Mutating a minibinder against a DUF4296 protein

The target, a DUF4296 domain-containing protein from an Ignavibacteria bacterium: MKKLICFILLSISILSCKSNYRIDENNFVNLYADLLVAKEIYRGNDSGYIKARDSIYTVYNVNHFMVQRTLEYYNSDVEKWKQFFEKVVRRLEEQQTQIKMSN

The starting binder, 83 residues long: ESESEAGSSESMLMRLLFRLLARLLRRVRRRLASLPRASSEDDDESSATEAVEEIYDVFGGGDKSDDQFNEPIFRFFRRARRR

Co-folded model of the target and the binder:
């Protein structure tokens, strides 16, 4: 039993890393931008959007818990939200520029 | 020039996607502008509420009337509204 207790104590120290479930900001920006595009494509088709969202979540290897924890982080400071939306604008502008240049 | 017809179909799809991105950009820029600055007053409460509502709509955070999911963000922006 002493050996098992030692392993449990070591495991507890490793599990103390609370930020493991928060989505990295660059990934969260890209995720949101992709969801915005999908939602616009599937306007008026809620079931189609839900399926697209689930597929996008799989591509990013995220789930609803990770999204909720990430939203809680951004809810701590309005400046975090402002920086987030600035990056989303940047991402969408890059996509738009690439379309224009490919023509 | 031999690809003008195929290019025309792809060009139409690209124009539609460009306009879609233009609409998204206008909407996101409006949301960004509605967020209060740290050193300035918040003059447009309804625009800030729209930013919050869009975030929850995109992520499918369940019912928008669900106070548990929506309330923390609305509470944060409601405090900025009091003048």
């Amino acid at each position: 039993m002493k050996k098992l207790i030692c392993f449990i104590l070591l495991s507890i120290s490793i599990l103390s890393c609370k930020s493991n479930y928060r989505i990295d900001e660059n990934n969260f920006v890209n995720l949101y931008a992709d969801l915005l595009v999908a939602k616009e494509i599937y306007r008026g088709n809620d079931s189609g959007y839900i399926k697209a969202r689930d597929s996008i979540y799989t591509v990013y290897n995220v789930n609803h818990f990770m999204v909720q924890r990430t939203l809680e982080y951004y809810n701590s400071d309005v400046e975090k939200w402002k920086q987030f939306f600035e990056k989303v604008v940047r991402r969408l502008e890059e996509q738009q520029t690439q379309i224009k240049m490919s023509n | 020039e031999s690809e003008s017809e195929a290019g025309s179909s792809e060009s139409m799809l690209m124009r539609l996607l460009f306009r879609l991105l233009a609409r998204l950009l206008r909407r996101v820029r409006r949301r960004l502008a509605s967020l209060p600055r740290a050193s300035s007053e918040d003059d447009d409460e309804s625009s800030a509420t729209e930013a919050v509502e869009e975030i929850y709509d995109v992520f499918g955070g369940g019912d928008k009337s669900d106070d548990q999911f929506n309330e923390p963000i609305f509470r944060f922006f409601r405090r900025a509204r009091r003048r």

The site is mostly helical. The binder's first helix lies along target residues K82 to I99 and also reaches L36, V37 and E40. Its second helix meets a largely hydrophobic patch that includes target F28, Y32, V67, L71 and W81, and its third makes a few further contacts.

All structures and outcomes here are computed, not measured. Each mutant is built on and compared with the best design so far, called the template.

If P36N/G60I is made, the binder is predicted to bind better. Binder P36, at the end of the first helix, rested against target V78, whereas asparagine lies against target K82 and hydrogen bonds to it. In the second helix, I60 grazes target Q68 as well as the R53 that glycine brushed. The new hydrogen bond is a plausible contributor, but neither mutation is tested alone. This mutant becomes the template.

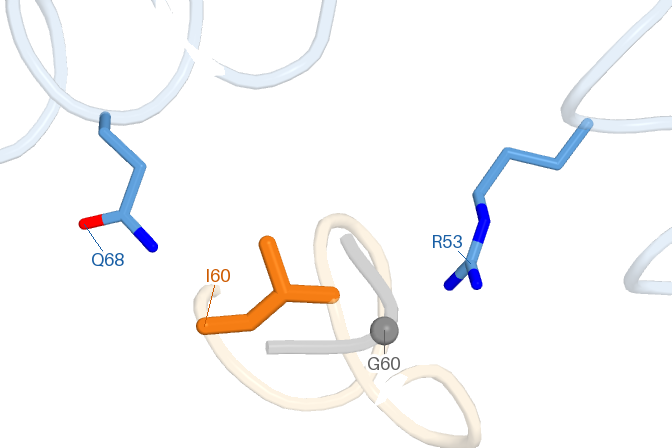
G60I near target R53 and Q68, with the old side chain in gray, the new one in orange and target residues in blue. Here and below, any dashes link polar atoms that lie close in one sampled model; the text goes by what most predictions agree on, which may be fewer bonds.

Next is F18N/L25R/R83Q, and the computed verdict is an equivalent binder. Binder N18 trades the ring's contacts with target Q96 and I99 for another hydrogen bond to Q96. R25 keeps leucine's contacts with target V89, L92 and E93, presumably through its long aliphatic stem, and also bonds to Q96. Binder position 83 stays clear of the target. The template is unchanged.

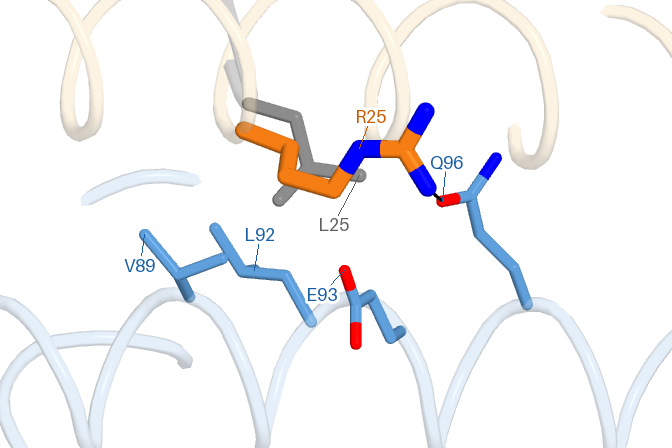
L25R with target V89, L92, E93 and Q96.

V28I/R79A seems, in the model, to diminish affinity. Binder V28, midway along the first helix, sits against target F85, V88 and V89. Isoleucine reaches target L36 but loses V88. Since binder position 79 makes no lasting contact either way, a poorer fit at 28 is the likelier cause.

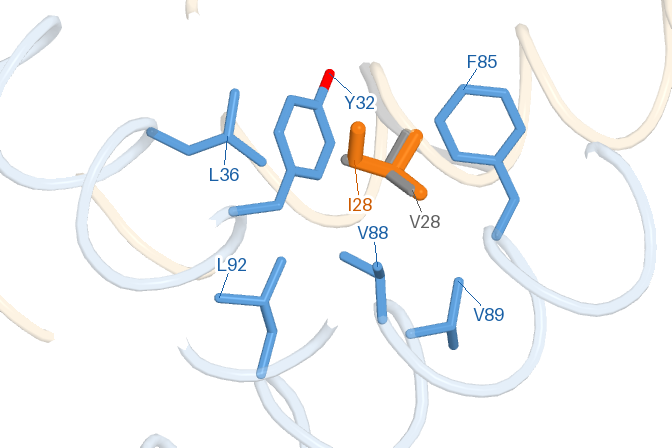
V28I among target Y32, L36, F85, V88, V89 and L92.

According to the prediction, K64Y/R75Q binds much like the template. Both positions are in the binder's third helix, and neither engages the target before or after, which probably explains why removing these positive charges matters little.

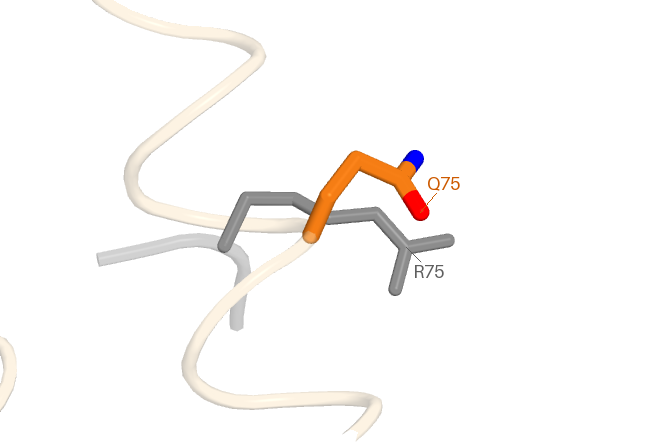
R75Q, with no target residue close enough to draw.

After R27K/Y56E, the binder is expected to bind more loosely. Binder R27 formed a salt bridge with target E40, which the shorter lysine does not maintain. In the second helix, E56 still touches target L71 and hydrogen bonds to N75, but lacks the tyrosine's close fit against N75. Either loss could be responsible.

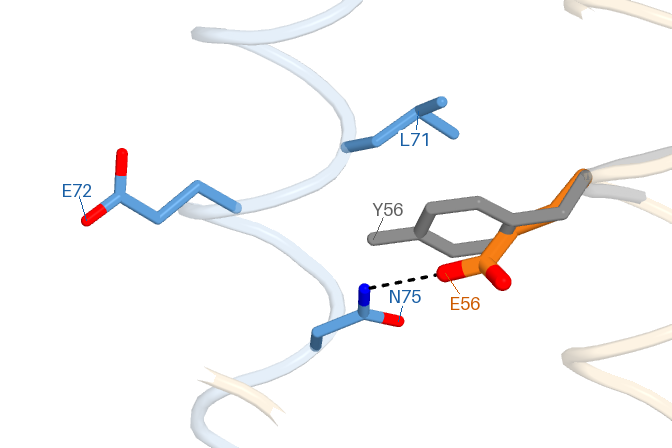
Y56E beside target L71, E72 and N75.

Introducing A22M/L35E sharply lowers predicted affinity, and the model can no longer place the binder reliably. Binder A22 only brushed target Q96, while binder L35 nestled against target W81, K82 and F85. A charged carboxylate against those aromatic rings is the natural suspect, though the methionine cannot be cleared.

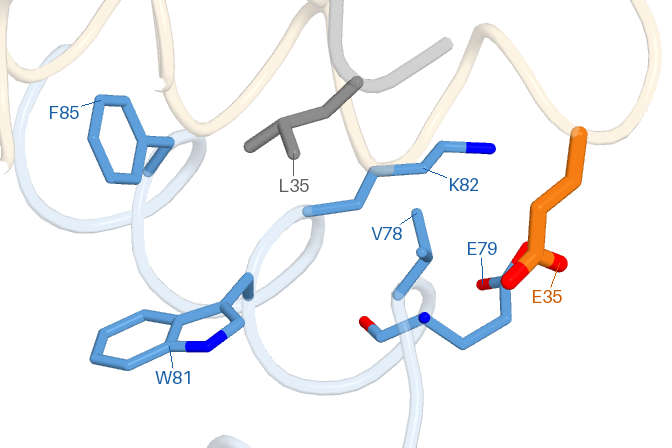
L35E laid onto the template's pose, with target V78, E79, W81, K82 and F85.

With F59Y/I60W, the binder is predicted to bind worse. Binder F59, in the second helix, fills a pocket lined by target F28, L31, Y32, L35, Y57, V67 and L71. Tyrosine keeps most of this and hydrogen bonds to the backbone of target F28, while binder W60 settles against target H64 and Q68. However, binder residues 58, 59 and 61 lose their backbone hydrogen bonds to target R53, and W60 gains one. The added bulk may be displacing this stretch of chain.

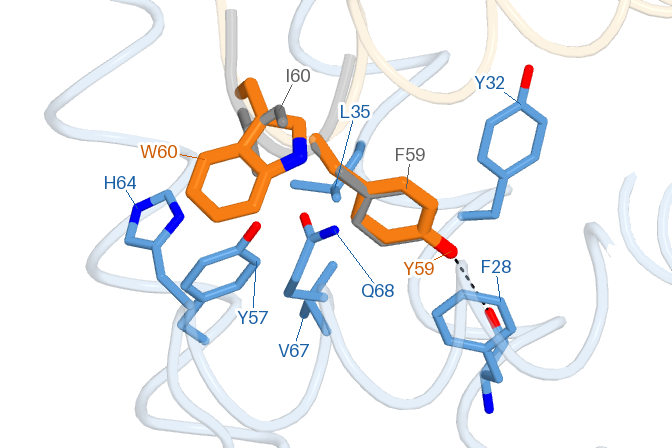
F59Y/I60W with target F28, Y32, L35, Y57, H64, V67 and Q68.

For S4E/F59L, the predicted verdict is an equivalent binder. Binder position 4 is away from the interface. L59 touches less of the pocket than phenylalanine did, but holds on to target F28, V67 and L71 and preserves the backbone hydrogen bonds to R53 and Y57. The pocket apparently does not require an aromatic ring. The template stays.

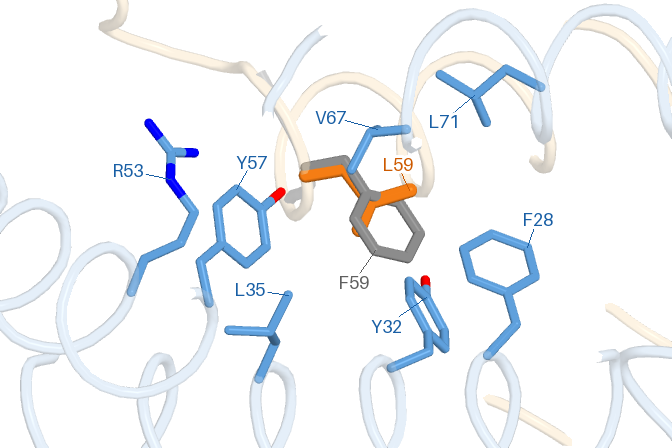
F59L among target F28, Y32, L35, R53, Y57, V67 and L71.

A51V/D57R/F59L appears to enhance predicted affinity. All three lie in the binder's second helix. V51 makes firm contact with target F85, which alanine scarcely reached. R57 gives up aspartate's salt bridge to target K39 and merely skims R53, while L59 sits against target F28, Y32, V67 and L71. Because F59L looked neutral in the previous mutant, better hydrophobic coverage of F85 is an appealing explanation, but no mutant isolates it. All three mutations pass into the new template.

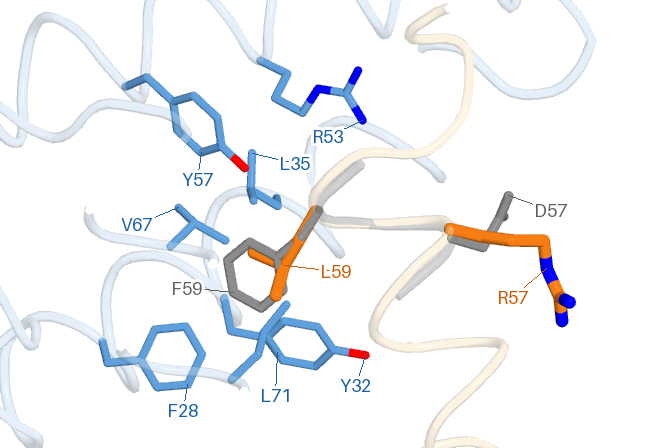
F59L and D57R with target F28, Y32, L35, R53, Y57, V67 and L71.

The prediction has L59Y/F69Q binding far worse than the template. Binder Y59 leaves the pocket for target L36, and its backbone bonds to target Y49 instead of R53 and Y57. In the third helix, Q69 loses phenylalanine's contact with target Q68. Tyrosine at 59 has now appeared in two weaker mutants, suggesting that the pocket accommodates its hydroxyl poorly, though each carries another mutation.

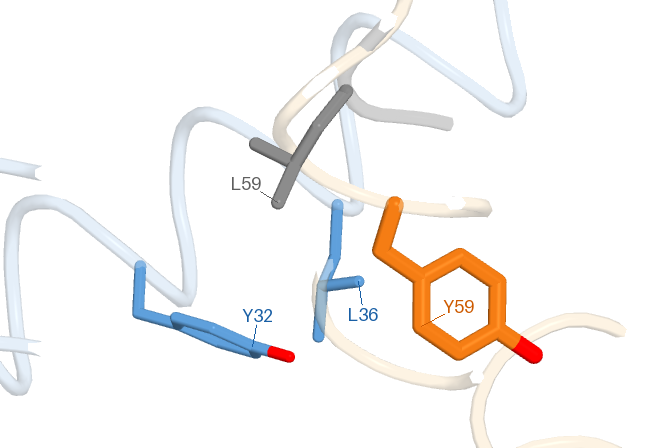
L59Y with target Y32 and L36, the template laid onto the mutant's pose.

After E5G/K64Y, the model suggests the binder holds on as before. Neither the binder's N-terminal position 5 nor position 64 makes steady contact with the target, so there is little at the interface to gain or lose.

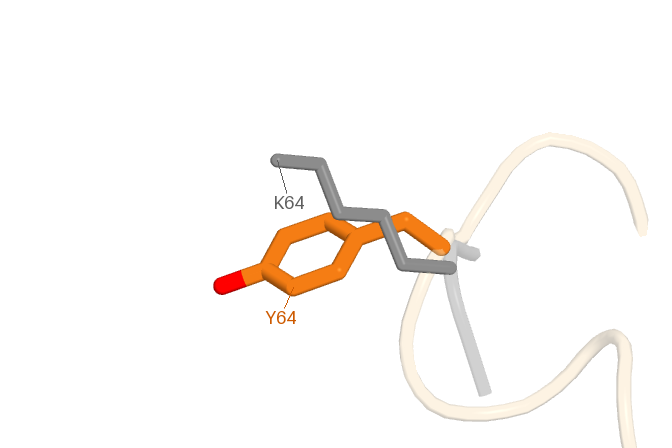
K64Y, with no target residue within drawing range.

Introducing R29F/L35F/D63L greatly reduces predicted affinity and leaves no trustworthy model of the complex. The mutations remove binder R29's salt bridge to target E93 and the hydrogen bond from D63, in a binder loop, to target H64. They also put a larger ring where binder L35 fitted against target W81, K82 and F85. Any of these could do the damage, though this is the second such collapse involving position 35.

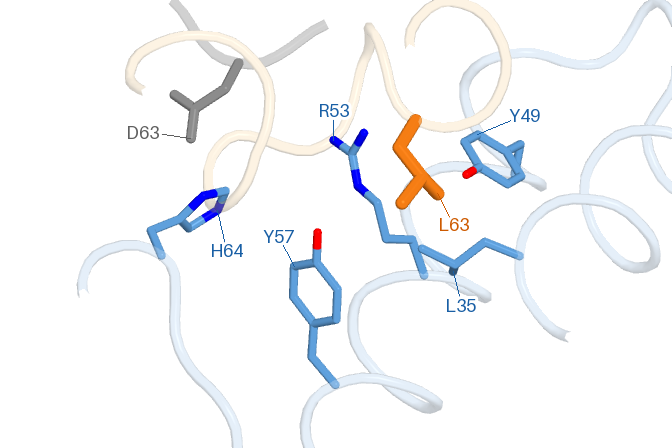
D63L laid onto the template's pose, with target L35, Y49, R53, Y57 and H64.

If S2G/L24N is made, the binder is expected to bind far worse, and it adopts a different pose. Binder position 2 has no steady contact. Binder L24, however, sat among target L36, V37, E40 and L92, and asparagine keeps none of these contacts. A small polar amide suits that mostly greasy surface badly, so the leucine is probably an anchor for the first helix.

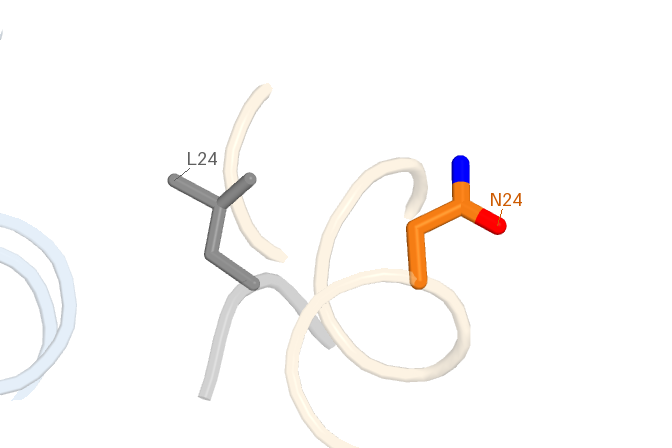
L24N, with the template laid onto the mutant's pose and no target residue near enough to draw.

For V28F/V52F/I60M, the computed verdict is a badly impaired binder. Binder F28 keeps target F85 and reaches Y32, L36 and V88, but loses V89. F52 touches target W81 as valine did, and M60 leans on target H64 and V67. Meanwhile, binder R31 loses contact with target F85, and binder L35 with W81. The larger side chains may be propping the helices away from the target, which would agree with the V28I mutant.

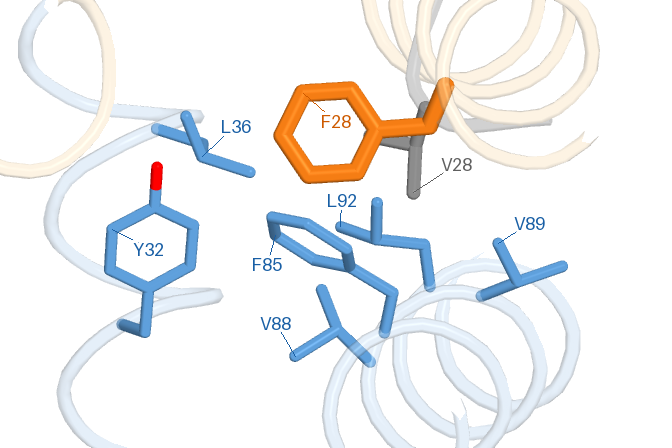
V28F among target Y32, L36, F85, V88, V89 and L92.

F18N/L21I seems to leave modelled affinity intact. Binder N18 again hydrogen bonds to target Q96 and gives up I99. Binder I21 stays on Q96 while exchanging target Q95 for L92. This part of the first helix looks forgiving, and the template is retained.

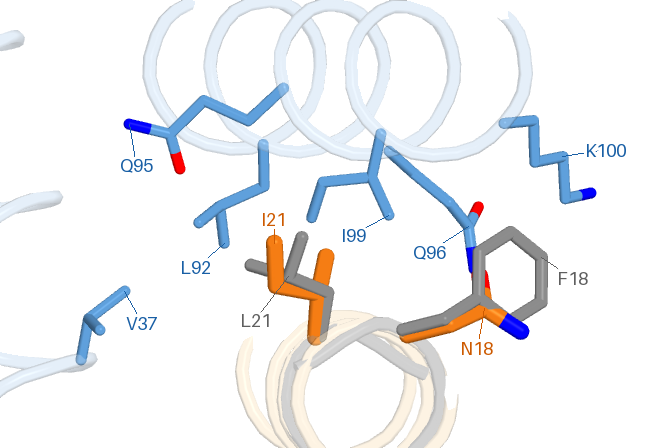
F18N/L21I with target V37, L92, Q95, Q96, I99 and K100.

According to the prediction, R27H/R57G binds about as well as the template. Binder H27 loses the salt bridge to target E40, and G57 only skims target R53, as arginine did. Neither arginine looks essential, which hints that Y56E was the costlier half of R27K/Y56E, although the template has changed since then.

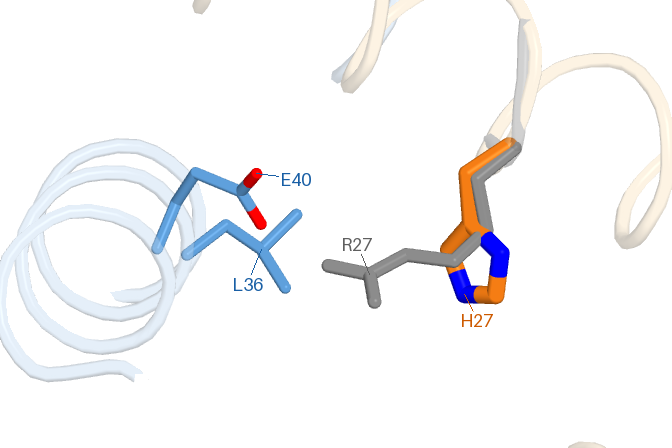
R27H near target L36 and E40.

The best design carries P36N/A51V/D57R/F59L/G60I and is predicted to bind far better than the starting binder, with a confidently modelled interface.

Its sequence: ESESEAGSSESMLMRLLFRLLARLLRRVRRRLASLNRASSEDDDESSATEVVEEIYRVLIGGDKSDDQFNEPIFRFFRRARRR

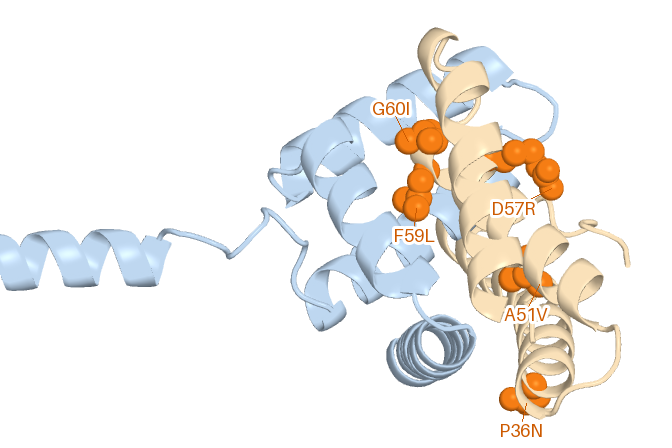
The final complex, with the target in pale blue, the binder in pale orange and the side chains that differ from the start as orange spheres.

The predictions favor a binder that covers this target's hydrophobic patches with modestly sized side chains. On the binder's first helix, that means leucine at 24 against target L36, V37 and L92, valine at 28 against F85 and V89, and leucine at 35 against W81 and F85. On the second, it means leucine or phenylalanine at 59 in the pocket around target F28, V67 and L71, with the backbone bonded to R53 and Y57. Binder V51, N36 and I60 come with the improved designs, though their individual contributions are unresolved. Binder Y56, R29, D63 and F69 are prudent to keep, since each was replaced only in weaker mutants.

The predictions leave room for variation at binder positions 18, 21, 25, 27 and 57, and at noncontacting ones such as 4, 5 and 64. With the caveat that mutations always came in groups, they argue against a polar residue at 24, charge or an aromatic ring at 35, extra bulk at 28, and tyrosine at 59.